# Fitting a minibinder to 6-phosphogluconolactonase

Leucine, isoleucine and proline side chains favor burial, while charged groups and exposed backbone need water or polar partners. This site on Marinobacterium 6-phosphogluconolactonase mixes both kinds of chemistry across helices and loops, so a binder must cover the former without stranding the latter.

Target sequence: MNKLELHTELNQAIELKQFDQREALEAALCTRIGERLAESLERRGEAALVVSGGRTPAALFERLSRLPLAWSNVTVTLADERWVDEQHQDSNARTVRTHLLQNHAAQARFLPLVNEADTPHEGQAITEHALTQLPRVIDVVVLGMGEDGHTASFFPHAPELAQALDPKPASDCVAVTPPAAPWHRITLTLPRLLASREIIVHLCGESKLPVLQQALAVGPIAQMPIRAVLRQKKTPVAIYWAP

Starting 94-residue minibinder: SEAAEAFREYLREEMEELGADLAYIEMFYFAAQEDLDDIDDLLDEDNDEYLFEFAFNLGLANQDEIDFDSLTEEEREEILEIFREFLREYLARR

Predicted structure:
């Protein structure tokens, strides 16, 4: 499979960047995110960063944490979250606090998506209100992609999928019950994520290339929800991949 | 025609499984991808090629039971009109 051929189908404004090693990807992406945040801090006195959890971004988060930015004016939140306590190993907030919110970035404002409600359905209104603290335009959104083509908590065949992707949203976040994955979720809607200057899809591993090729090919969004991100034209998308 | 009736039955099953809300989502992002001004352009009789590509995108043209490449021009036009009728009905439910 030729890596350069991946971006020519369905491609409108999608940029694919391939790296020989994860460290090179992480350095390049850290520079890109840092430049976006610094520009916003200089022009507007504030900046917003939305990230995903998992193992893929941990080293990137550590690099970002060392950038000498005015982090006290940066708001960080998640694209989605498992409805678990922050001490749980599956908490995305735990990953962000452990790896990103240290060094210079310890000063950043972090907006968690989980609250005291028992379920994300009961807690959704509280999360919606908390999200009013996020700047109207996000400078960078960093997403992953699952082996099933999900991103954020937009899971194939989830009952709430249409609601999460609807271009005329009732809310900025939605509770989601994944059909096969553990935990109830809370996710920012696609329109909320698209209120951003750039979306980055951060991928690692050879197994992600066939999945990405499938997502770029013809097929329904319902089977691979990342296709909604790849097909929309409101916000530029860049894909960063390393083995 | 027999092809049109076979497609109508097949479409009913597939679109019922997808549902109106997801059908709207599929139409919206397909239209965006193809630089159509809005969803209504997809249903315009002058845009049959886009509508056929949309059916293919939904997997409707990829089913083993219906060989779209073997259809006559008349059968193809009938099938696309049936598809338009279903999509218009689904949009009206929103």
């Amino acid at each position: 499979m030729n890596k350069l051929e991946l971006h020519t189908e369905l491609n409108q404004a999608i940029e694919l960047k391939q790296f020989d090693q994860r460290e090179a990807l992480e350095a390049a992406l850290c520079t890109r995110i840092g430049e976006r945040l610094a520009e916003s801090l200089e022009r507007r006195g504030e900046a917003a960063l939305v990230v995903s959890g998992g193992r893929t971004p941990a080293a990137l988060f550590e690099r970002l944490s060392r950038l000498p930015l005015a982090w006290s004016n940066v708001t960080v939140t998640l694209a989605d979250e498992r409805w678990v306590d922050e001490q749980h190993q599956d908490s995305n907030a735990r990953t962000v606090r452990t790896h990103l919110l240290q060094n210079h970035a310890a000063q950043a404002r972090f907006l968690p998506l989980v609250n005291e409600a028992d379920t994300p359905h009961e807690g959704q209104a509280i999360t919606e209100h908390a999200l009013t603290q996020l700047p109207r335009v996000i400078d960078v959104v960093v997403l992953g992609m699952g082996e099933d083509g999900h991103t954020a908590s937009f899971f194939p065949h989830a009952p709430e999928l249409a609601q999460a992707l609807d271009p005329k949203p009732a809310s900025d976040c939605v509770a989601v019950t994944p059909p096969a994955a553990p935990w109830h979720r809370i996710t920012l809607t696609l329109p909320r994520l698209l209120a951003s200057r750039e979306i980055i899809v951060h991928l690692c591993g050879e197994s992600k290339l066939p999945v990405l090729q499938q997502a770029l090919a013809v097929g329904p969004i319902a089977q691979m929800p990342i296709r909604a991100v790849l097909r929309q034209k409101k916000t530029p998308v860049a894909i960063y991949w390393a083995p | 025609s027999e092809a049109a009736e076979a497609f109508r039955e097949y479409l009913r099953e597939e679109m019922e499984e997808l549902g109106a809300d997801l059908a709207y989502i599929e139409m919206f992002y397909f239209a965006a991808q193809e630089d159509l001004d809005d969803i209504d352009d997809l249903l315009d009789e002058d845009n049959d090629e886009y509508l056929f590509e949309f059916a293919f995108n939904l997997g409707l043209a990829n089913q083993d039971e219906i060989d779209f490449d073997s259809l006559t021009e008349e059968e193809r036009e009938e099938i696309l009109e049936i598809f338009r009728e279903f999509l218009r009905e689904y949009l009206a439910r929103r």

All structures and changes in binding described here come from computation, not experiment. Residues numbered above 94 belong to the target, and lower numbers are the binder's unless stated otherwise.

The binder initially docks mainly through helix 2, with help from helix 4. Each new design modifies the best so far, called the working design, and is compared with it.

## 1. E53A, F56Y and N57E

With E53A, F56Y and N57E, all in helix 4, the design ranks higher and becomes the working design. Asn57 hydrogen-bonds to Arg231 and the Gly219 backbone. Glu57 forms a salt bridge with Arg231, lies against the target's Leu10 and meets Gly219 backbone to backbone. Tyr56 rests on Val218, which phenylalanine only grazed, while position 53 makes no lasting contact.

The pose shifts, bringing Leu58 onto Pro220 and costing Gln33 its hydrogen bond to Arg231. Charge pairing plausibly helps, though no replacement is tested alone.

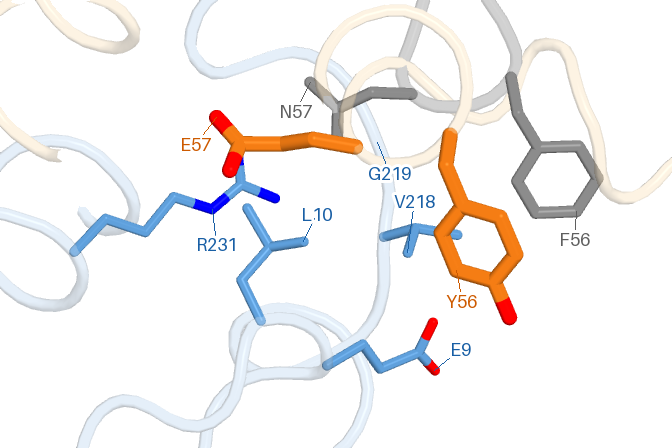
N57E and F56Y near the target's Leu10, Val218, Gly219 and Arg231, with old side chains gray, new ones orange and target residues blue. Only one of the repeated predictions is pictured each time, with dashes for its possible hydrogen bonds; the text goes by what most predictions agree on, which may be fewer bonds.

## 2. L22P, E26L and Y29R

Combining L22P, E26L and Y29R in helix 2 ranks far lower, with no reliable pose. Leucine cannot reproduce Glu26's hydrogen bonds to the Ile221 and Ala222 backbone. Arginine brings charge where Tyr29 lay among Leu165, Pro167, Leu190 and Ile221, and proline may distort the helix. Any of these could be responsible.

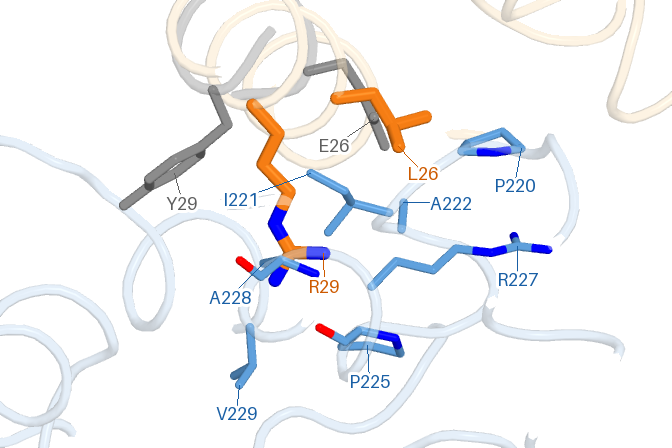
Y29R and E26L laid onto the earlier pose, near target Pro220, Ile221 and Ala222.

## 3. L22F, E34Q and N62D

The design carrying L22F and E34Q in helix 2 and N62D in a loop ranks far lower. Phe22 touches Leu161, Ala162 and Ala222, just as leucine does, and positions 34 and 62 are marginal before and after. The ring may fit less comfortably, but the contacts do not explain so large a drop.

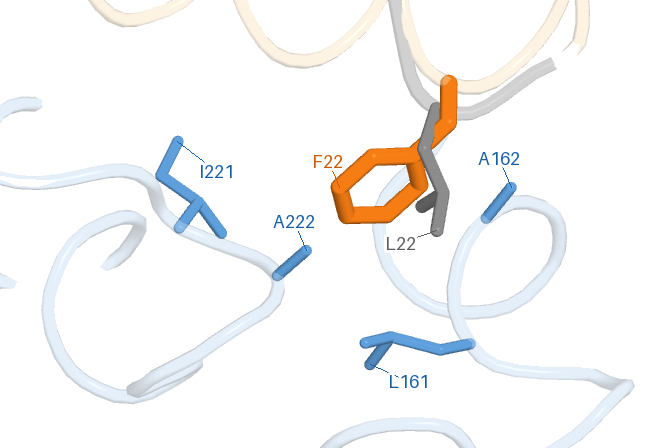
L22F beside target Leu161, Ala162, Ile221 and Ala222.

## 4. I25F, E26K and Y29M

Replacements I25F, E26K and Y29M along helix 2 rank far lower, leaving the docking uncertain. Ile25 fits against Ala162, Leu165 and Asp166, where a ring might crowd. Lysine cannot accept backbone hydrogen bonds as Glu26 can, and methionine lacks the hydroxyl that links Tyr29 to the Leu165 backbone.

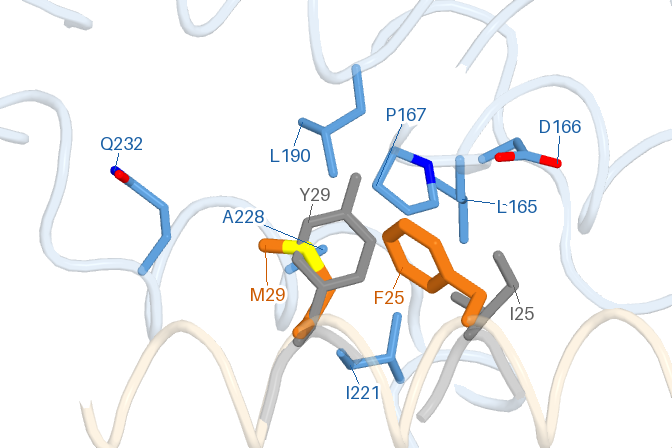
I25F and Y29M overlaid on the earlier pose, near target Leu165, Asp166, Pro167 and Leu190.

## 5. E26D, Q33D and A53E

Together, E26D and Q33D in helix 2 and A53E in helix 4 rank far lower. No dependable pose emerges. Aspartate shortens position 26's reach toward Ile221 and Ala222. Gln33 binds Lys233 through its backbone, and position 53 simply regains its original residue, so shortening is a reasonable but unproven suspect.

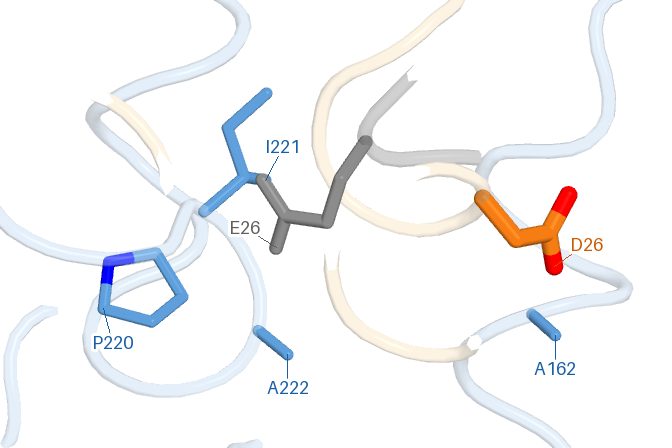
E26D placed on the earlier pose, beside target Pro220, Ile221 and Ala222.

## 6. L22M, Y29W and R94H

A far lower rank follows L22M and Y29W in helix 2 with R94H at the C terminus, and the binder's placement is unresolved. Methionine is more flexible than Leu22. Tryptophan is bulkier than Tyr29 and places its hydrogen-bond donor differently, perhaps missing Leu165. Histidine, mostly neutral, is unlikely to sustain Arg94's salt bridge with Asp166.

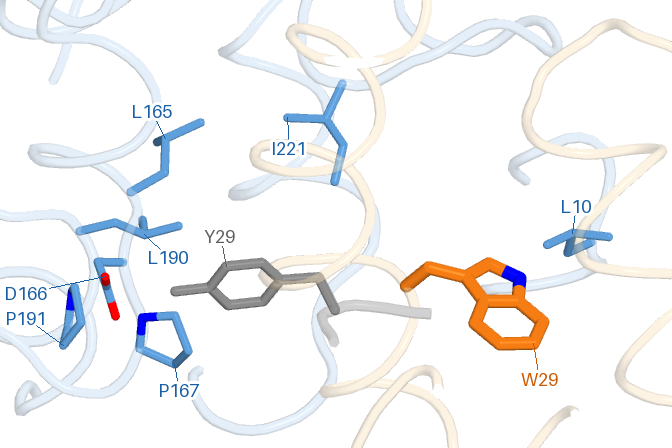
Y29W superimposed on the earlier pose, among target Leu165, Pro167, Leu190 and Ile221.

## 7. L18P, E26D and F28L

With L18P in helix 1 and E26D and F28L in helix 2, the design ranks far lower. In a shifted pose, Asp26 keeps the hydrogen bond to Ile221 and gains a salt bridge with Arg231, but loses the bond to Ala222. Leu28 still meets Pro167, while Ile25 and Arg94 leave Asp166. Pro18 is peripheral but could disturb its helix. A new salt bridge does not guarantee a better design.

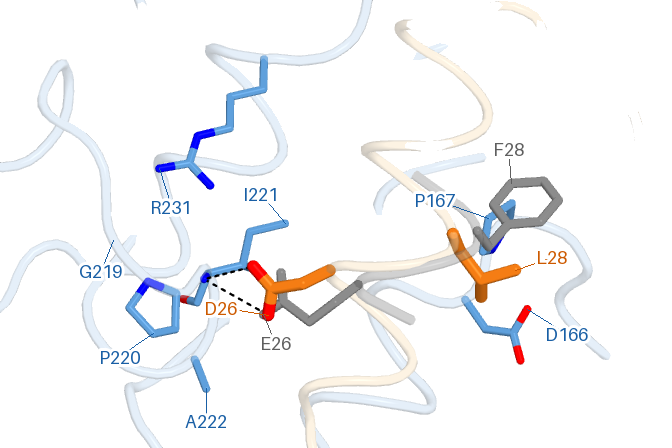
E26D and F28L with target Pro167, Ile221, Ala222 and Arg231.

## 8. F28A, Y29L and E57F

The set F28A, Y29L and E57F, spanning helices 2 and 4, ranks far lower and has no convincing docked structure. Alanine offers Pro167 less surface than Phe28 does. Leucine cannot make Tyr29's hydrogen bond, nor phenylalanine Glu57's salt bridge, so losing both polar links may be the cause.

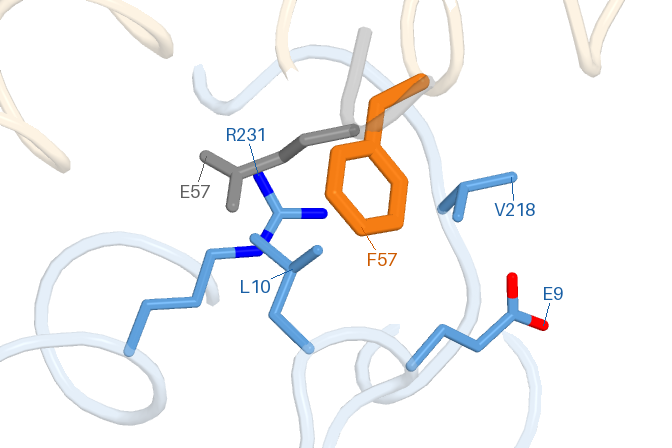
E57F laid onto the earlier pose, near the target's Leu10, Val218 and Arg231.

## 9. D21N, E26P and D35I

Introducing D21N and E26P in helix 2 and D35I in the following loop gives a far lower rank and no trustworthy pose. Asp21 only brushes Ala162, and Asp35 has no stable partner in the working design. Suspicion falls on proline, which removes Glu26's carboxylate and interrupts helical hydrogen bonding.

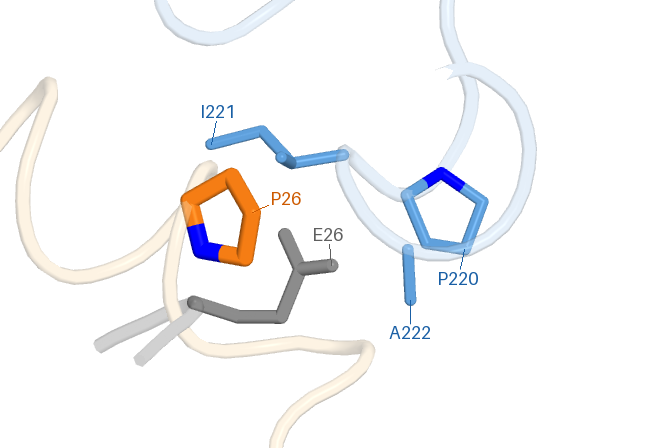
E26P overlaid on the earlier pose, beside target Pro220, Ile221 and Ala222.

## 10. F28A, Q33N and E49D

Replacements F28A and Q33N in helix 2 and E49D in helix 4 rank higher, and all three enter the working design. Ala28 still contacts Pro167, so the ring is dispensable here, which points to the other replacements in design 8. Asn33 preserves the backbone hydrogen bond to Lys233, and position 49 remains without a steady partner.

Tyr24 loosens from Pro167, and the Arg94 salt bridge disappears. Alanine may stabilize the helix, but the contacts leave the gain unexplained.

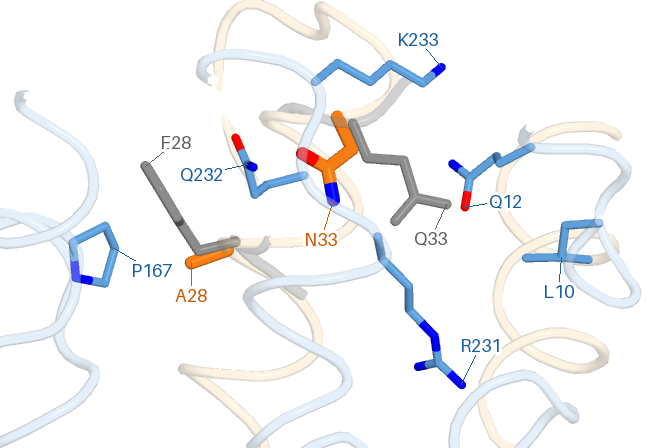
Q33N and F28A with target Pro167, Arg231, Gln232 and Lys233.

## 11. D21S, Y29L and L58M

The design with D21S and Y29L in helix 2 and L58M in helix 4 ranks far lower. Ser21 stays marginal and Met58 still covers Pro220. Leu29 touches Leu165, Pro167 and Ile221, but loses Leu190 and the hydrogen bond to Leu165. The pose moves, separating Ile25 from Leu165 and Asn33 from Lys233. Hydrophobicity alone seems a poor substitute for tyrosine's reach and hydroxyl.

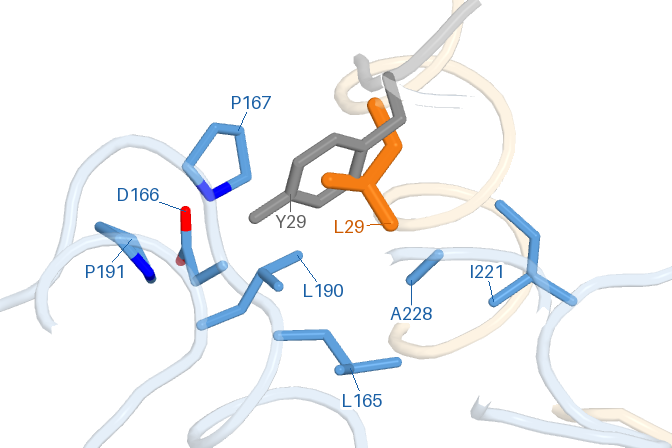
Y29L among target Leu165, Pro167, Leu190 and Ile221.

## 12. L22H, E57Q and N62M

Making L22H in helix 2, E57Q in helix 4 and N62M in a loop yields a far lower rank. His22 keeps leucine's neighbors, though it is more polar, and Met62 has no steady contact. Gln57 hardly reaches Arg231, losing the salt bridge and the contacts with target Leu10 and Gly219. Since glutamine and glutamate are similar in size, this suggests that charge matters.

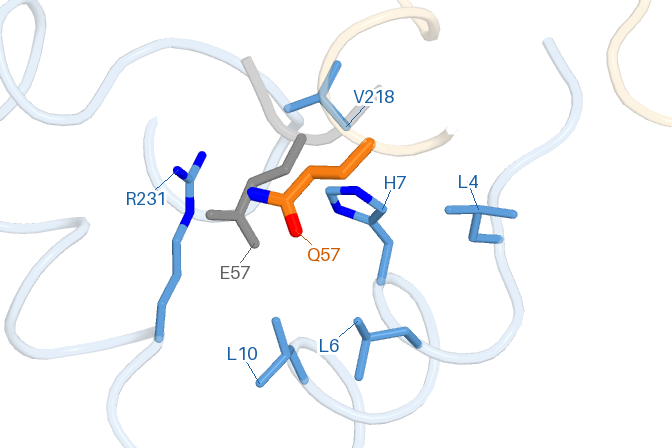
E57Q near the target's Leu10, Val218 and Arg231.

## 13. E26A, A28D and L58A

Across helices 2 and 4, E26A, A28D and L58A rank far lower, with no credible pose. The two alanines remove Glu26's hydrogen-bonding group and trim side chains that cover Pro220. Aspartate also puts a charge beside nonpolar Pro167, probably a poor match.

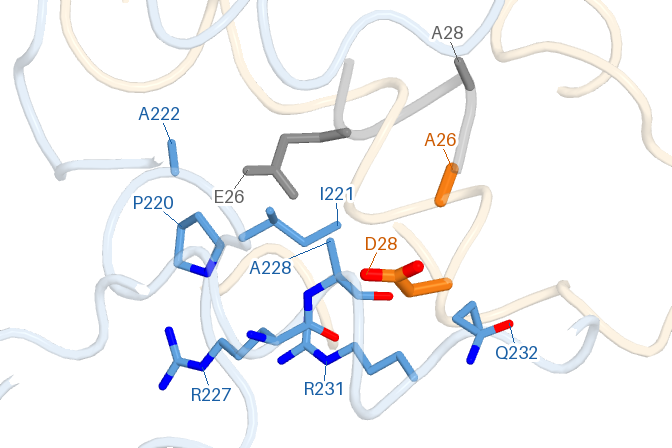
E26A and A28D placed on the earlier pose, with target Pro220, Ile221 and Ala222.

## 14. E14D, E26R and E57R

Changing helices 1, 2 and 4 through E14D, E26R and E57R produces a far lower rank and uncertain docking. Glu14 only skims Gln223, so the charge reversals are likelier causes. Arg26 offers donors where glutamate accepts hydrogen bonds, and Arg57 would be expected to repel Arg231.

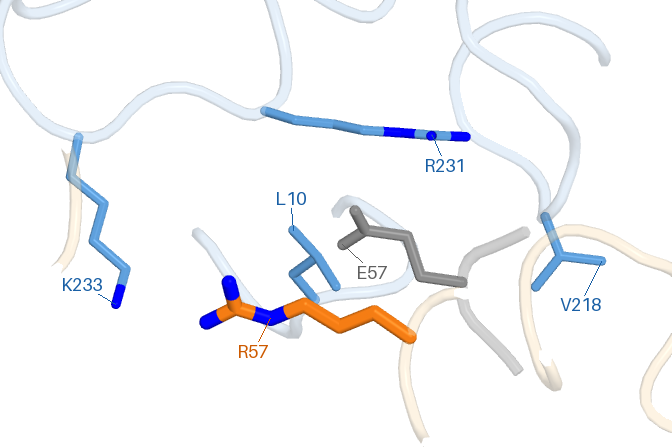
E57R near the target's Leu10, Val218, Arg231 and Lys233.

## 15. Y24R, Y29L and N33Y

Y24R, Y29L and N33Y, all in helix 2, rank far lower, and no pose is well supported. Leucine again removes Tyr29's hydroxyl. It still docks in design 11, however, so Arg24 near Lys168 or bulky Tyr33 near Lys233 may add to the damage.

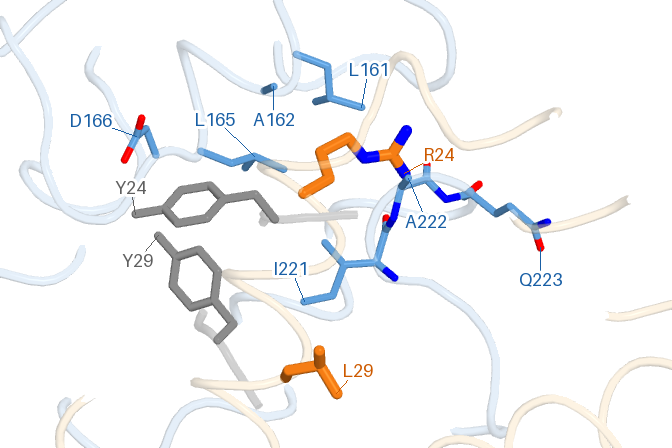
Y29L and Y24R superimposed on the earlier pose, near target Leu165, Asp166 and Ile221.

## 16. E17R, Y24F and A28G

With E17R in helix 1 and Y24F and A28G in helix 2, the design ranks far lower and lacks a settled pose. Glu17 and Tyr24 touch the target only lightly. Glycine removes the methyl group facing Pro167 and favors helix less than alanine, a possible but unisolated cause.

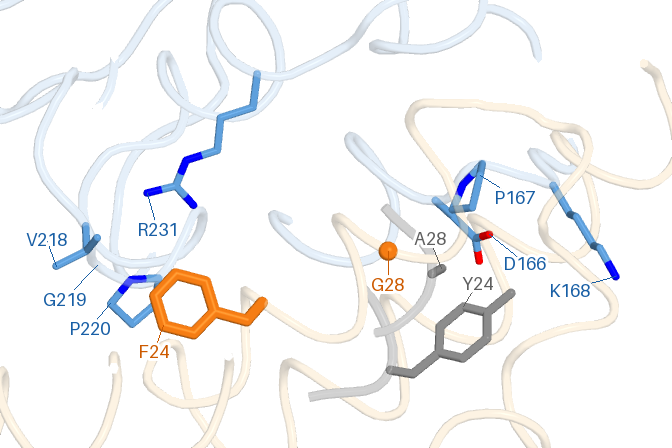
Y24F and A28G laid onto the earlier pose, with target Asp166, Pro167 and Lys168.

## What the target asks of a binder

Design 10 is the best overall, ranking far higher than the start with a confidently predicted interface. It carries F28A, Q33N, E49D, E53A, F56Y and N57E.

Final sequence: SEAAEAFREYLREEMEELGADLAYIEMAYFAANEDLDDIDDLLDEDNDDYLFAFAYELGLANQDEIDFDSLTEEEREEILEIFREFLREYLARR

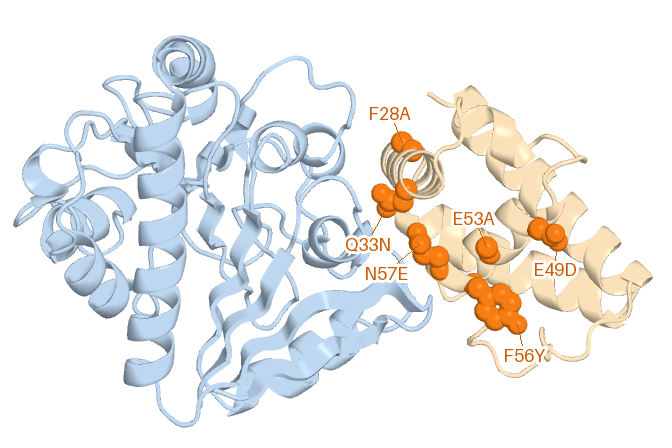
The final complex, with the target pale blue, the binder pale orange and side chains that differ from the start as orange spheres.

Because replacements come in groups, individual preferences remain inferences. The predictions favor three polar anchors: Glu26 for the Ile221 and Ala222 backbone, Tyr29 for the Leu165 backbone and its nonpolar surroundings, and Glu57 for Arg231. Around them, they favor aliphatic Leu22 and Ile25 against the helix bearing Ala162, and Leu58 over Pro220. Alanine suffices at position 28, while Asn33 holds Lys233 through its backbone.

They disfavor shortening Glu26, neutralizing or reversing either anchoring glutamate, and exchanging Tyr29 for a merely hydrophobic residue. Proline or glycine in the contacting helices, rings at positions 22 or 25, and charge at position 28 also appear only in designs that rank far lower.